Q: The most distinctive residue of this site is an aspartate on a target helix. Two CDR1 residues, a CDR2 phenylalanine and a CDR3 aspartate of the binder all crowd around it. The target is a GntR-family transcriptional regulator from the Bacteroidota/Chlorobiota group, perhaps one domain of it; such proteins typically bind DNA. The binder is a nanobody. Here are the two chains, each numbered sequentially from its first residue.

Target: MEEITQPIPKYYQIYKKLLKQIRSGKFEEFDRFYSDTELVEKYDVSRGTIREAVKLLIQQGYIVREQGKGTFVTSPTIEQDSDKLMGFTELMVKHDIEPSAKVIEREVVDAPLDLKGLMDLEDETRMVRIVRIRYGNEEPLIIEQSYFVYDLFQPIYEMDLEANSIYELLYKYTDTRLGEARQRITAVNAEKEEADLLNVDTGAPLLLMKRLIKTKEGNYFQYSEDLYRSDRINFTTTTKPYENSHDNHGLPLELRDQSW

Starting nanobody: QVKLQESGGGLVQPGGSLRLSCASSVPISSFRAMGWYRQAPGKQRELVAGIADDGYTFYADSVKGRFTISRDDAKNTVFLQMNSLTTEDTAVYYCNADATTFLRYDNYWGQGTQVTVSS

Modelled complex:
């Protein structure tokens, strides 16, 4: 008898319910979490089922056991340094998180209308459009939509983009080297489809990261729009005081409005 | 189904002006970008002008300074004002709308409108 489909396991249902409580603001960071005994009573399931759900919460970093003290809620936020162009795989490895990916779309397209202007592309320019969902410890974290200049991307186009970092493949199999990138971050609300893919509620806050990336030679290579779960990934930067910049009525010159 | 309808083409003398319109069956605020392409006989289709959803405009070098693209979201219409026309501007002009989302690459094209510049 073949098993064609199975229902969602009970431990995973419990895990999802507990995670929802943690995310809802019911707990402050470092609040005491339920004991296994309390959870067995609360959900009327076997102790084995509770242990599996709790193990998953610990593995994902939402709770921690302190020997002799109990179980406590934590906030597993991944810090991304916005001053460096770092790929997702490298970010996950830096934080001891197992990266994975699912390719939703991979196609060669004519350069999008607005990208022709933004990236100063010739009319015939083809681009590779790739949409991936990025996972950390099997939890969805990012939806990436990226456009690459076809001629520069083509040597790696047929490679396994679920198992490999695109930037590592470019470094290893092409002469393309990344240079300056410009980034813009905006808060957005998850639309229904995005929420389903990221396993968040519709309307949940996301960070939209737009990146415009040049090669070391100064040619435009990549444009991307990435949706980050704001409850899992923070962007950080280090800034310095604005020097010698009180010449126009006290407003620093470099703080004036810039075009994208 | 998104439909784009161009209008405003026709015959004009060199130095003259025309204004093309592209009406959309859906709100143009939903598009990533809209623009105009043209194809002269025996030539490849080329970008003329575009306008992004944030208002950023861009033009082919051959028309810069002579053509102006604009949009009216209330009328669901994009316009191309063409001034100082020359015989080299003779072509079929096509409206394009980029409706690409995170999950799907989508582009829509109008049927085209003929612009003929001759004395």
């Amino acid at each position: 008898m073949e098993e064609i489909t199975q229902p969602i396991p009970k431990y995973y249902q419990i895990y999802k319910k507990l995670l929802k409580q943690i995310r809802s603001g019911k707990f402050e960071e470092f609040d005491r979490f339920y004991s296994d005994t309390e959870l067995v009573e609360k959900y009327d399931v076997s102790r084995g089922t509770i242990r599996e759900a709790v193990k998953l919460l610990i593995q994902q970093g939402y709770i921690v056991r302190e020997q002799g003290k109990g179980t406590f809620v934590t906030s597993p936020t991944i810090e991304q340094d916005s001053d460096k162009l770092m790929g997702f795989t490298e970010l996950m490895v830096k934080h001891d998180i197992e990266p994975s990916a699912k390719v939703i779309e991979r196609e060669v397209v004519d350069a999008p209308l607005d990208l022709k202007g933004l990236m100063d592309l010739e009319d015939e320019t083809r681009m590779v459009r790739i949409v991936r969902i990025r996972y950390g410890n099997e939890e969805p974290l990012i939806i990436e939509q990226s456009y690459f200049v076809y001629d520069l991307f083509q040597p790696i186009y047929e490679m396994d983009l679920e198992a490999n970092s695109i930037y590592e493949l470019l470094y290893k199999y092409t002469d393309t080297r990344l240079g300056e990138a410009r980034q813009r971050i905006t808060a957005v609300n998850a639309e229904k489809e995005e929420a389903d893919l990221l396993n968040v509620d519709t309307g949940a806050p996301l960070l939209l990261m737009k990146r415009l990336i040049k090669t070391k030679e100064g040619n435009y290579f990549q444009y991307s729009e990435d949706l980050y779960r704001s409850d899992r990934i923070n962007f950080t930067t280090t800034t310095k005081p604005y020097e010698n910049s009180h010449d126009n009525h006290g407003l620093p010159l470099e703080l004036r409005d810039q075009s994208w | 189904q998104v439909k784009l309808q161009e209008s405003g083409g026709g015959l004009v003398q060199p130095g003259g002006s025309l204004r093309l319109s592209c009406a959309s069956s859906v709100p143009i605020s939903s598009f990533r970008a809209m623009g105009w392409y043209r194809q002269a006989p025996g030539k490849q289709r080329e970008l003329v002008a575009g306008i992004a959803d944030d208002g950023y405009t861009f033009y082919a070098d051959s028309v810069k300074g002579r053509f102006t693209i604009s949009r009216d979201d209330a009328k669901n219409t994009v316009f191309l004002q063409m001034n100082s026309l020359t015989t080299e501007d003779t072509a079929v002009y096509y409206c394009n709308a980029d409706a690409t989302t995170f999950l799907r690459y989508d582009n829509y094209w109008g049927q085209g409108t003929q612009v003929t510049v001759s004395s």

What does the starting design hold on to?

A: That aspartate is D114 of the target. The binder's R32 forms salt bridges with it and with the target's E225, while A33 and F58 pack against it and the neighboring L113. The binder's D98 sits close to D114 with the same negative charge. From the framework, Y37 hydrogen-bonds to the target's K116. From CDR3, F102 packs on I143, Q145, E225 and L227, and Y105 packs on V109 and R129. All of this is computed, not measured: a model predicts each structure, and shifts in binding are judged from those predicted interfaces.

Q: Take Y56W first. In the parent, Y56 in CDR2 only grazes the target's G117. Would the Y56W variant hurt the binder's predicted grip on the target?

A: No, it is predicted to improve it, so W56 joins the parent. The tryptophan packs on G117 and L118. The likely reason is its larger aromatic surface, which covers more of this small, nonpolar patch.

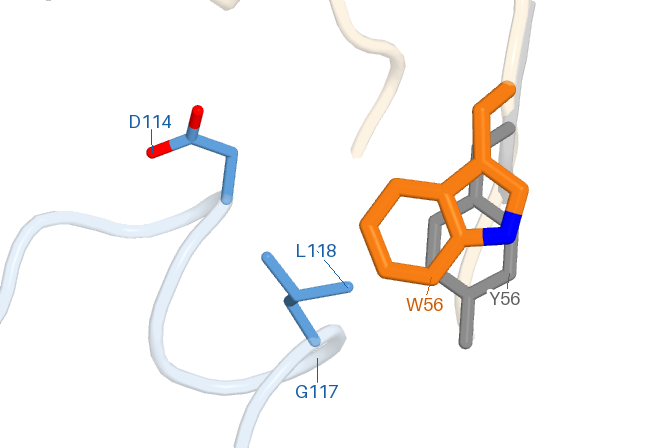
Close-up of Y56W with the target's D114, G117 and L118; the old side chain is gray, the new one orange and the target's residues blue. Each close-up shows one of several predicted models, with close polar atoms joined by dashes; the text goes by what most predictions agree on, which may be fewer bonds.

Q: Next, A52Y, also in CDR2. A52 has no lasting contact with the target. Judge the variant: does predicted binding drop?

A: Yes, it drops, and the parent keeps A52. Y52 does find partners: it packs on D114 and its side chain hydrogen-bonds to the backbone of D114 and L118. But W56 no longer packs on G117, and R32 no longer packs on D114. Perhaps two large aromatic side chains compete for the same small area.

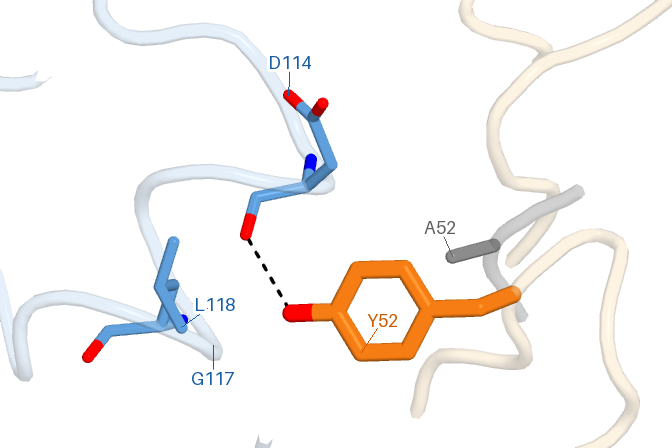
Close-up of A52Y with the target's D114, G117 and L118.

Q: Now a double mutation in CDR3, F102R/R104S. F102 packs on I143, Q145, E225 and L227, and its backbone hydrogen-bonds to R129; R104 merely skims R129. Tighter or looser predicted binding?

A: Tighter, and both mutations enter the parent. R102 forms salt bridges with the target's E191 and E194, packs on V188 and L227, and hydrogen-bonds to the backbone of N189. S104 makes only slight contact with R129 and Q145. Opposite charges meeting at 102 probably help, as may removing an arginine beside the target's own R129, but the pair was not separated.

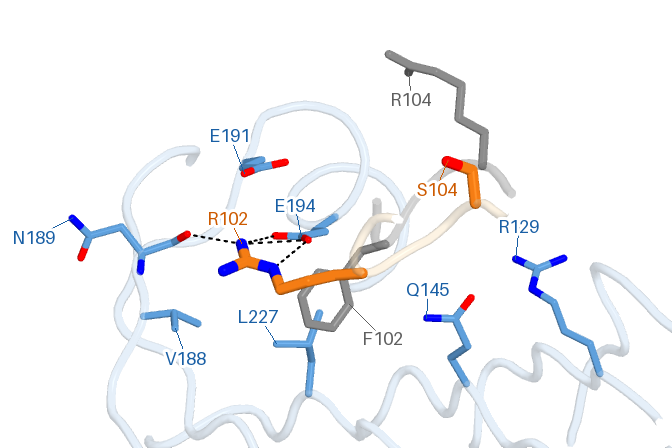
Close-up of F102R/R104S, the old binder laid onto the new pose, with the target's R129, Q145, V188, N189, E191, E194 and L227.

Q: F58Y/R102T comes next. F58 packs on L113, D114 and G117, and R102 has the salt bridges just described. Does the double mutation reduce the binder's predicted affinity?

A: Yes, affinity seems to decrease, and by a large margin. The parent is unchanged. Y58 keeps only G117, while T102 packs on I143 and L227 with no salt bridge. Y37 also loses its hydrogen bond to K116. Threonine is short and uncharged, so it cannot replace arginine's ionic contacts, though the share owed to Y58 is unknown.

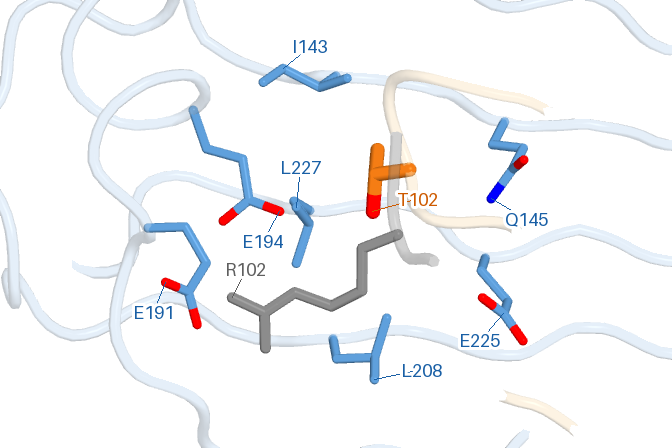
Close-up of R102T with the target's I143, Q145, E191, E194, L208, E225 and L227.

Q: What about R102L/L103T? R102 is as before, and L103 packs on I143, E193, E194 and L197, with a backbone hydrogen bond to R129. Would this variant hurt the predicted grip?

A: No, binding is predicted to hold about steady, so the parent stays as it is. L102 packs on I143, Q145 and E193, and T103 hydrogen-bonds to E193. Nonpolar packing by leucine may roughly make up for the lost salt bridges. That is a caution against treating a charge at 102 as indispensable.

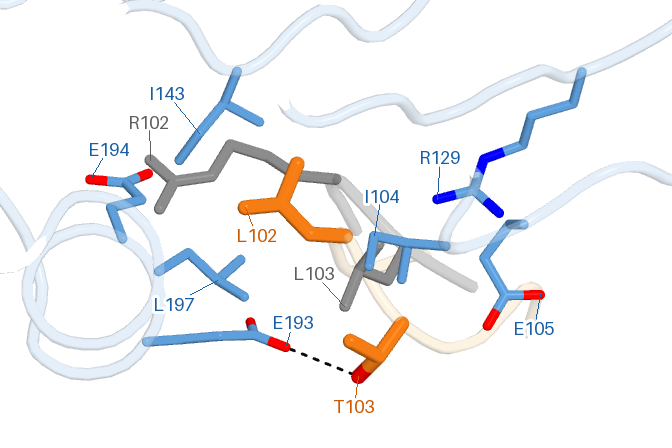
Close-up of R102L/L103T, the old binder laid onto the new pose, with the target's I104, E105, R129, I143, E193, E194 and L197.

Q: R102K/Y105S keeps a positive charge at 102. It also removes Y105, which packs on V109, P112 and R129 and hydrogen-bonds to the backbone of D110. Does predicted binding drop?

A: Yes, it drops steeply, and the parent stands. K102 packs on L227 but makes no salt bridge with E191 or E194, and S105 only brushes E107 and R129. Serine is too small to replace tyrosine's aromatic surface. Which mutation costs more cannot be told.

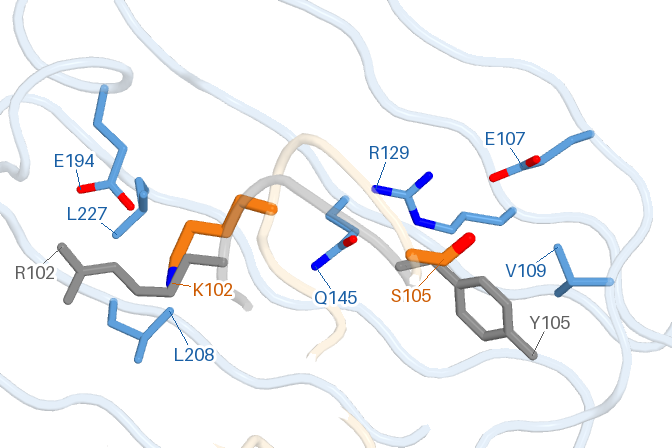
Close-up of R102K/Y105S with the target's E107, V109, R129, Q145, E194, L208 and L227.

Q: Then G35A/D98N. G35, in CDR1, lightly touches L113. D98, in CDR3, hydrogen-bonds to the backbone of L113 despite lying near the like-charged D114. Tighter or looser, by prediction?

A: Much looser, so neither mutation is kept. N98 barely reaches P112 and loses the hydrogen bond to L113. A35 does pack on L113, but Y37 loses its contacts with both L113 and K116. Easing the charge clash at 98 evidently does not rescue the pair; the lost hydrogen bonds are a plausible cause.

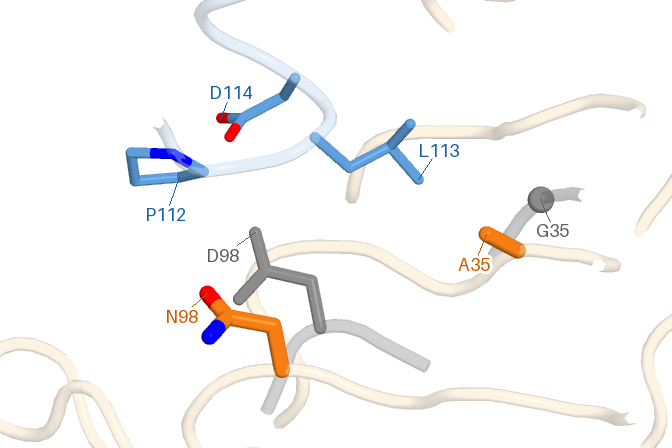
Close-up of G35A/D98N with the target's P112, L113 and D114.

Q: A52Y returns, now joined to W56R. A52 still has no steady contact, and W56 packs on G117 and L118. Does the combination reduce predicted affinity?

A: No, affinity seems to increase, and Y52 and R56 both join the parent. Y52 packs on D114 and hydrogen-bonds to the backbone of D114 and L118, while R56 has no lasting contact. With the tryptophan gone, Y52 may no longer have to compete for space. Still, CDR3 also differs from when A52Y was tried alone, so that remains a guess.

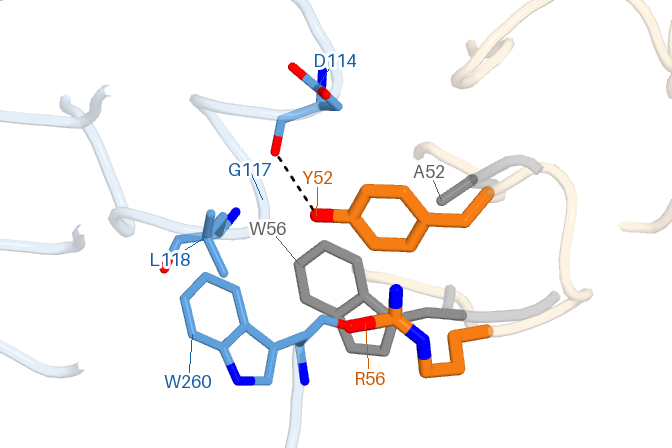
Close-up of A52Y/W56R with the target's D114, G117, L118 and W260.

Q: Next is Y52H/L103H. Y52 has the contacts just named; L103 packs on E193 and L197, and its backbone bonds to R129. Would two histidines hurt the predicted grip?

A: No, they are predicted to improve it, and both are carried forward. H52 hydrogen-bonds to D114 and packs on D114 and G117. H103 hydrogen-bonds to E194, packs on it, and keeps the backbone bond to R129. Polar histidines suit these acidic partners, though the two were only tried together.

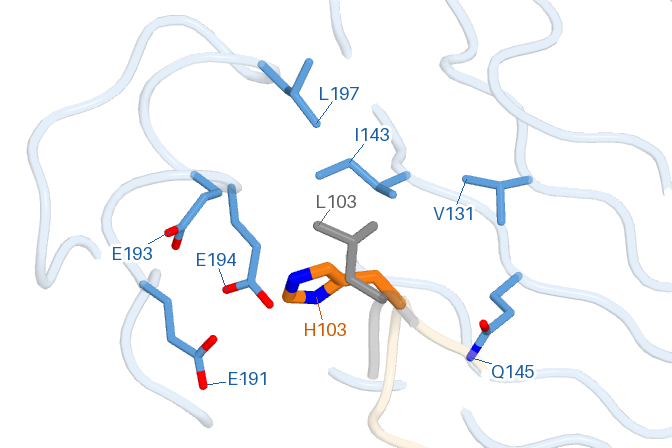
Close-up of L103H with the target's V131, I143, Q145, E191, E193, E194 and L197.

Q: Consider F58L/S104L. F58 now packs on L113 and G117, and S104 makes a backbone hydrogen bond to Q145. Does predicted binding drop?

A: Yes, it falls far, and the parent is unchanged. The model cannot place this complex reliably, so there are no new contacts to read. Leucine at 58 lacks an aromatic ring, but whether that or L104 matters more is open.

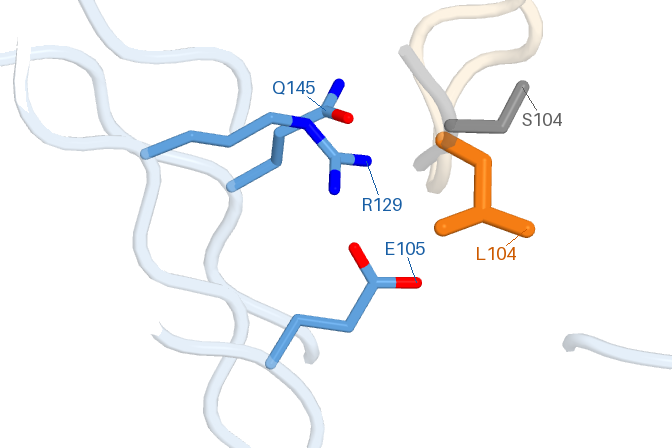
Close-up of S104L with the target's E105, R129 and Q145.

Q: A33S/R102T is another pair. A33 packs on L113 and D114. R102 has salt bridges to E191 and E194, and packs on V188, E191, E225 and L227. Tighter or looser, as predicted?

A: Far looser, and the parent holds. Again the predicted pose is too uncertain to supply contacts. Losing arginine's charge is a reasonable suspect, but A33S was changed alongside it.

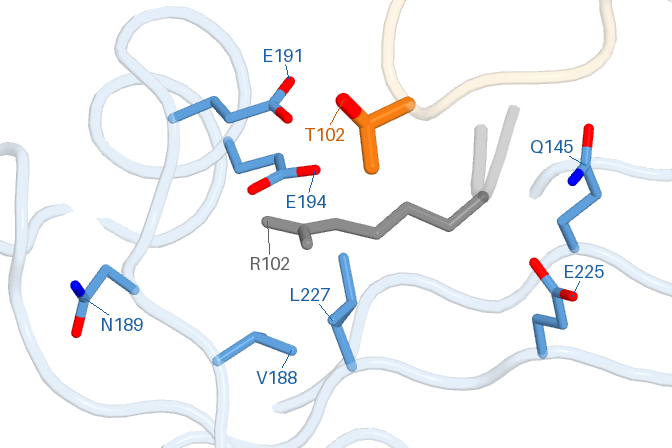
Close-up of R102T, laid onto the earlier design's pose, with the target's Q145, V188, N189, E191, E194, E225 and L227.

Q: Now Y105D, on its own. Y105 packs on V109, P112, R129 and Y147 and hydrogen-bonds to the backbone of D110. Does the mutation reduce predicted affinity?

A: Yes, affinity seems to decrease, though this is no collapse. The parent keeps Y105. D105 packs on R129 and Y147 and hydrogen-bonds to Y147, but it gives up V109, P112 and the D110 backbone. It also puts a negative charge near the target's E107, which probably adds to the loss.

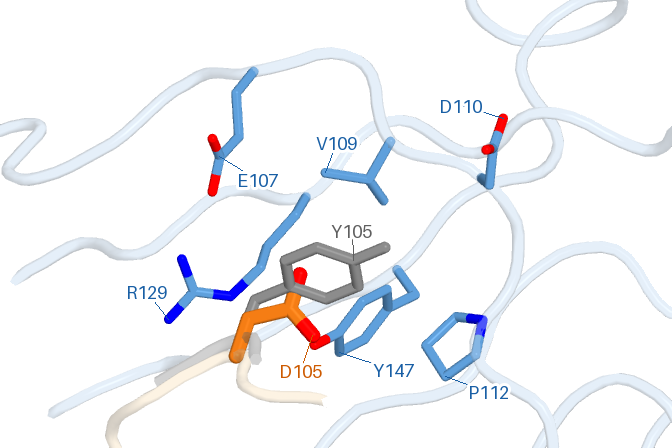
Close-up of Y105D with the target's E107, V109, D110, P112, R129 and Y147.

Q: R56M/D98Y follows. R56 has no steady contact; D98 packs on P112 and hydrogen-bonds to the backbone of L113 and D114. Would this variant hurt the predicted grip?

A: Yes, it would weaken binding severely, so the parent remains. No dependable pose emerges, and the contacts cannot say why. Tyrosine is much bulkier than aspartate and uncharged, which may not suit that spot.

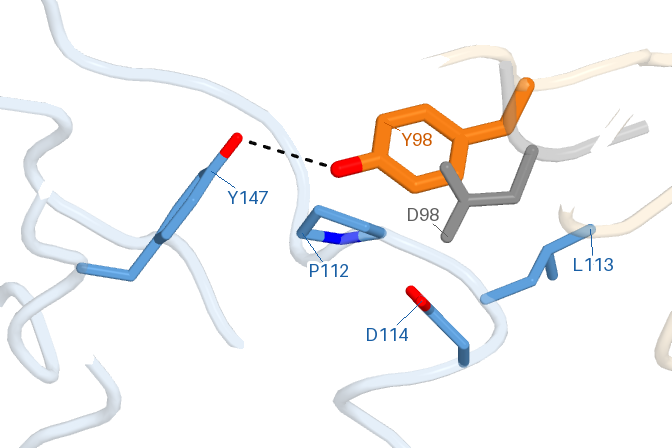
Close-up of D98Y with the target's P112, L113, D114 and Y147.

Q: In H52N/D98T, both replacements are small and polar. H52 hydrogen-bonds to D114 and packs on D114 and G117; D98 is as before. Does predicted binding drop?

A: Yes, heavily, and neither mutation is kept. N52 scarcely meets D114, and T98 scarcely meets L113 and D114. Y105 also loses V109 and its bond to the D110 backbone. Polarity alone seems insufficient here, but the two losses cannot be divided.

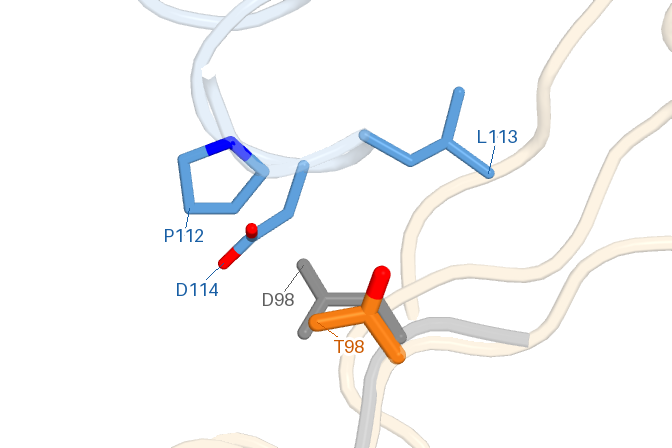
Close-up of D98T with the target's P112, L113 and D114.

Q: G35I/Y105I puts isoleucine at two positions. G35 barely meets L113, and Y105 has the broad contacts already described. Tighter or looser, on the model's reckoning?

A: Much looser, and the parent stays. The pose is not trustworthy, so the contacts offer no explanation. Isoleucine at 105 has neither an aromatic ring nor a hydrogen-bonding group, which may be part of it.

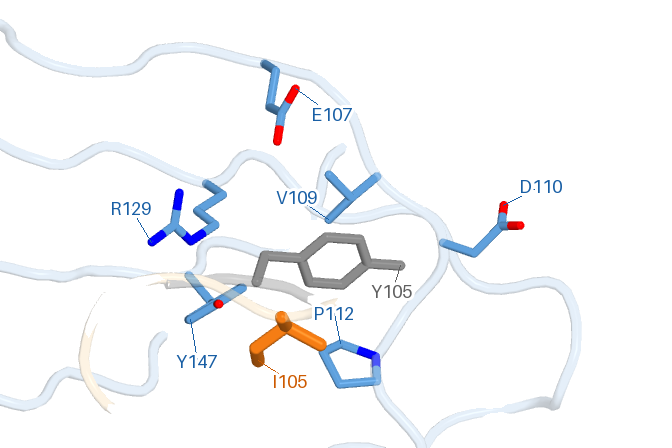
Close-up of Y105I with the target's E107, V109, D110, P112, R129 and Y147.

Q: F58W/D98P enlarges one side chain and replaces the aspartate with proline. F58 packs on L113 and G117; D98 contacts P112 and the L113 and D114 backbone. Does it reduce predicted affinity?

A: Yes, affinity seems to fall sharply, leaving the parent in place. The model settles on no reliable pose. Proline's side chain cannot make aspartate's hydrogen bonds, a likely part of the loss, but W58 is a second suspect.

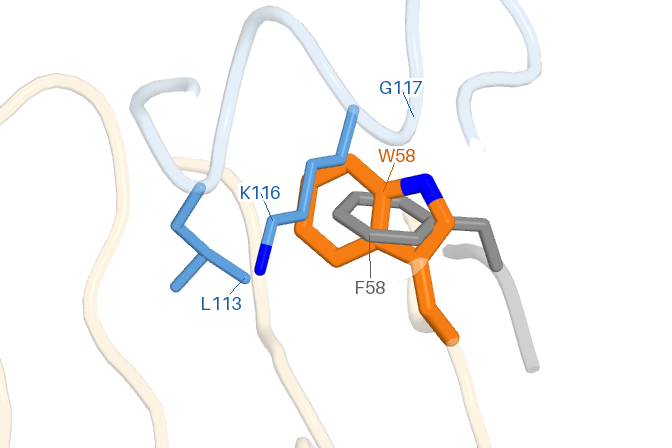
Close-up of F58W with the target's L113, K116 and G117.

Q: Finally, G35A/F58W. G35 slightly touches L113, and F58 packs on L113 and G117. Would this pair hurt the predicted grip?

A: Yes, it would weaken binding greatly, and the parent is kept. W58 packs on L113 and K116, while A35 has no steady contact. R32 trades its salt bridge with E225 for one with D114, and A33 and Y37 lose their packing on D114 and L113. The larger ring may disturb its neighbors, though A35 could contribute.

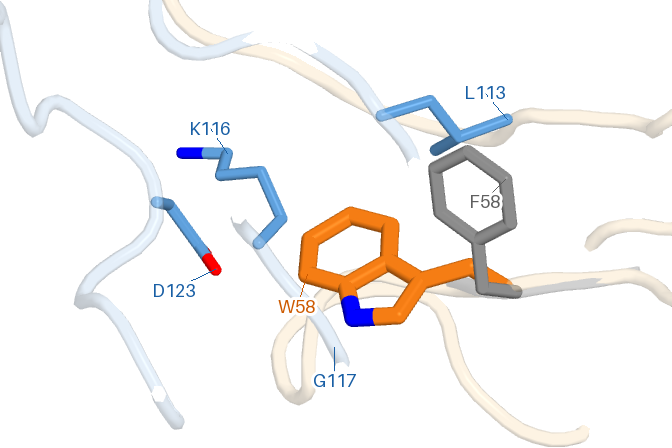
Close-up of F58W, the old binder laid onto the new pose, with the target's L113, K116, G117 and D123.

Q: Which design leads overall?

A: The one carrying Y52H/L103H. Against the starting sequence it has A52H/Y56R/F102R/L103H/R104S, and its predicted binding is far better.

Final nanobody: QVKLQESGGGLVQPGGSLRLSCASSVPISSFRAMGWYRQAPGKQRELVAGIHDDGRTFYADSVKGRFTISRDDAKNTVFLQMNSLTTEDTAVYYCNADATTRHSYDNYWGQGTQVTVSS

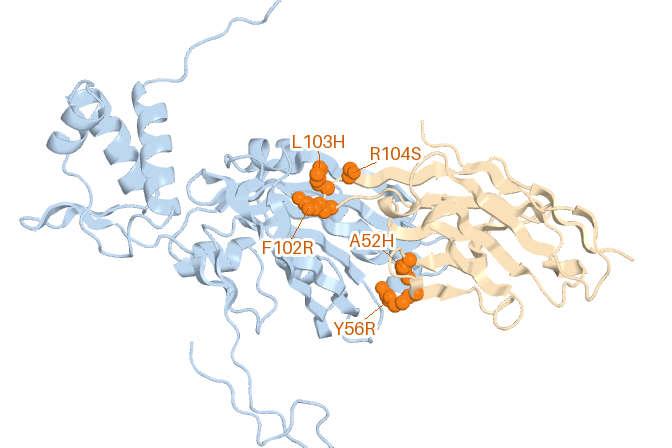
The whole final complex, target pale blue and binder pale orange, with the side chains that differ from the start as orange spheres.

Q: What, then, does this target want from a binder?

A: The predictions favor an aspartate at 98, bonded to the backbone of L113 and D114. Asparagine, tyrosine, threonine and proline all fared far worse there, though each came with another mutation. They favor tyrosine at 105, where an aromatic ring and a polar group both find partners. Aspartate alone weakened binding, so avoid adding negative charge near E107; serine and isoleucine did worse still, in pairs.

At 102, arginine suits the acidic E191 and E194. Lysine and threonine came with large losses, but leucine held even alongside T103, so charge is not the only answer. Histidines at 52 and 103 suit D114 and E194, with their separate shares unknown.

Around L113, the predictions favor keeping phenylalanine at 58 and glycine at 35. Every replacement tried there lost badly, always in company. Position 56 is unsettled: tryptophan helped beside A52, while arginine came in with Y52 and touches nothing steadily. Broadly, meet the acidic residues with polar or positive side chains, keep the aromatic packing, and avoid changing bulk beside the helix.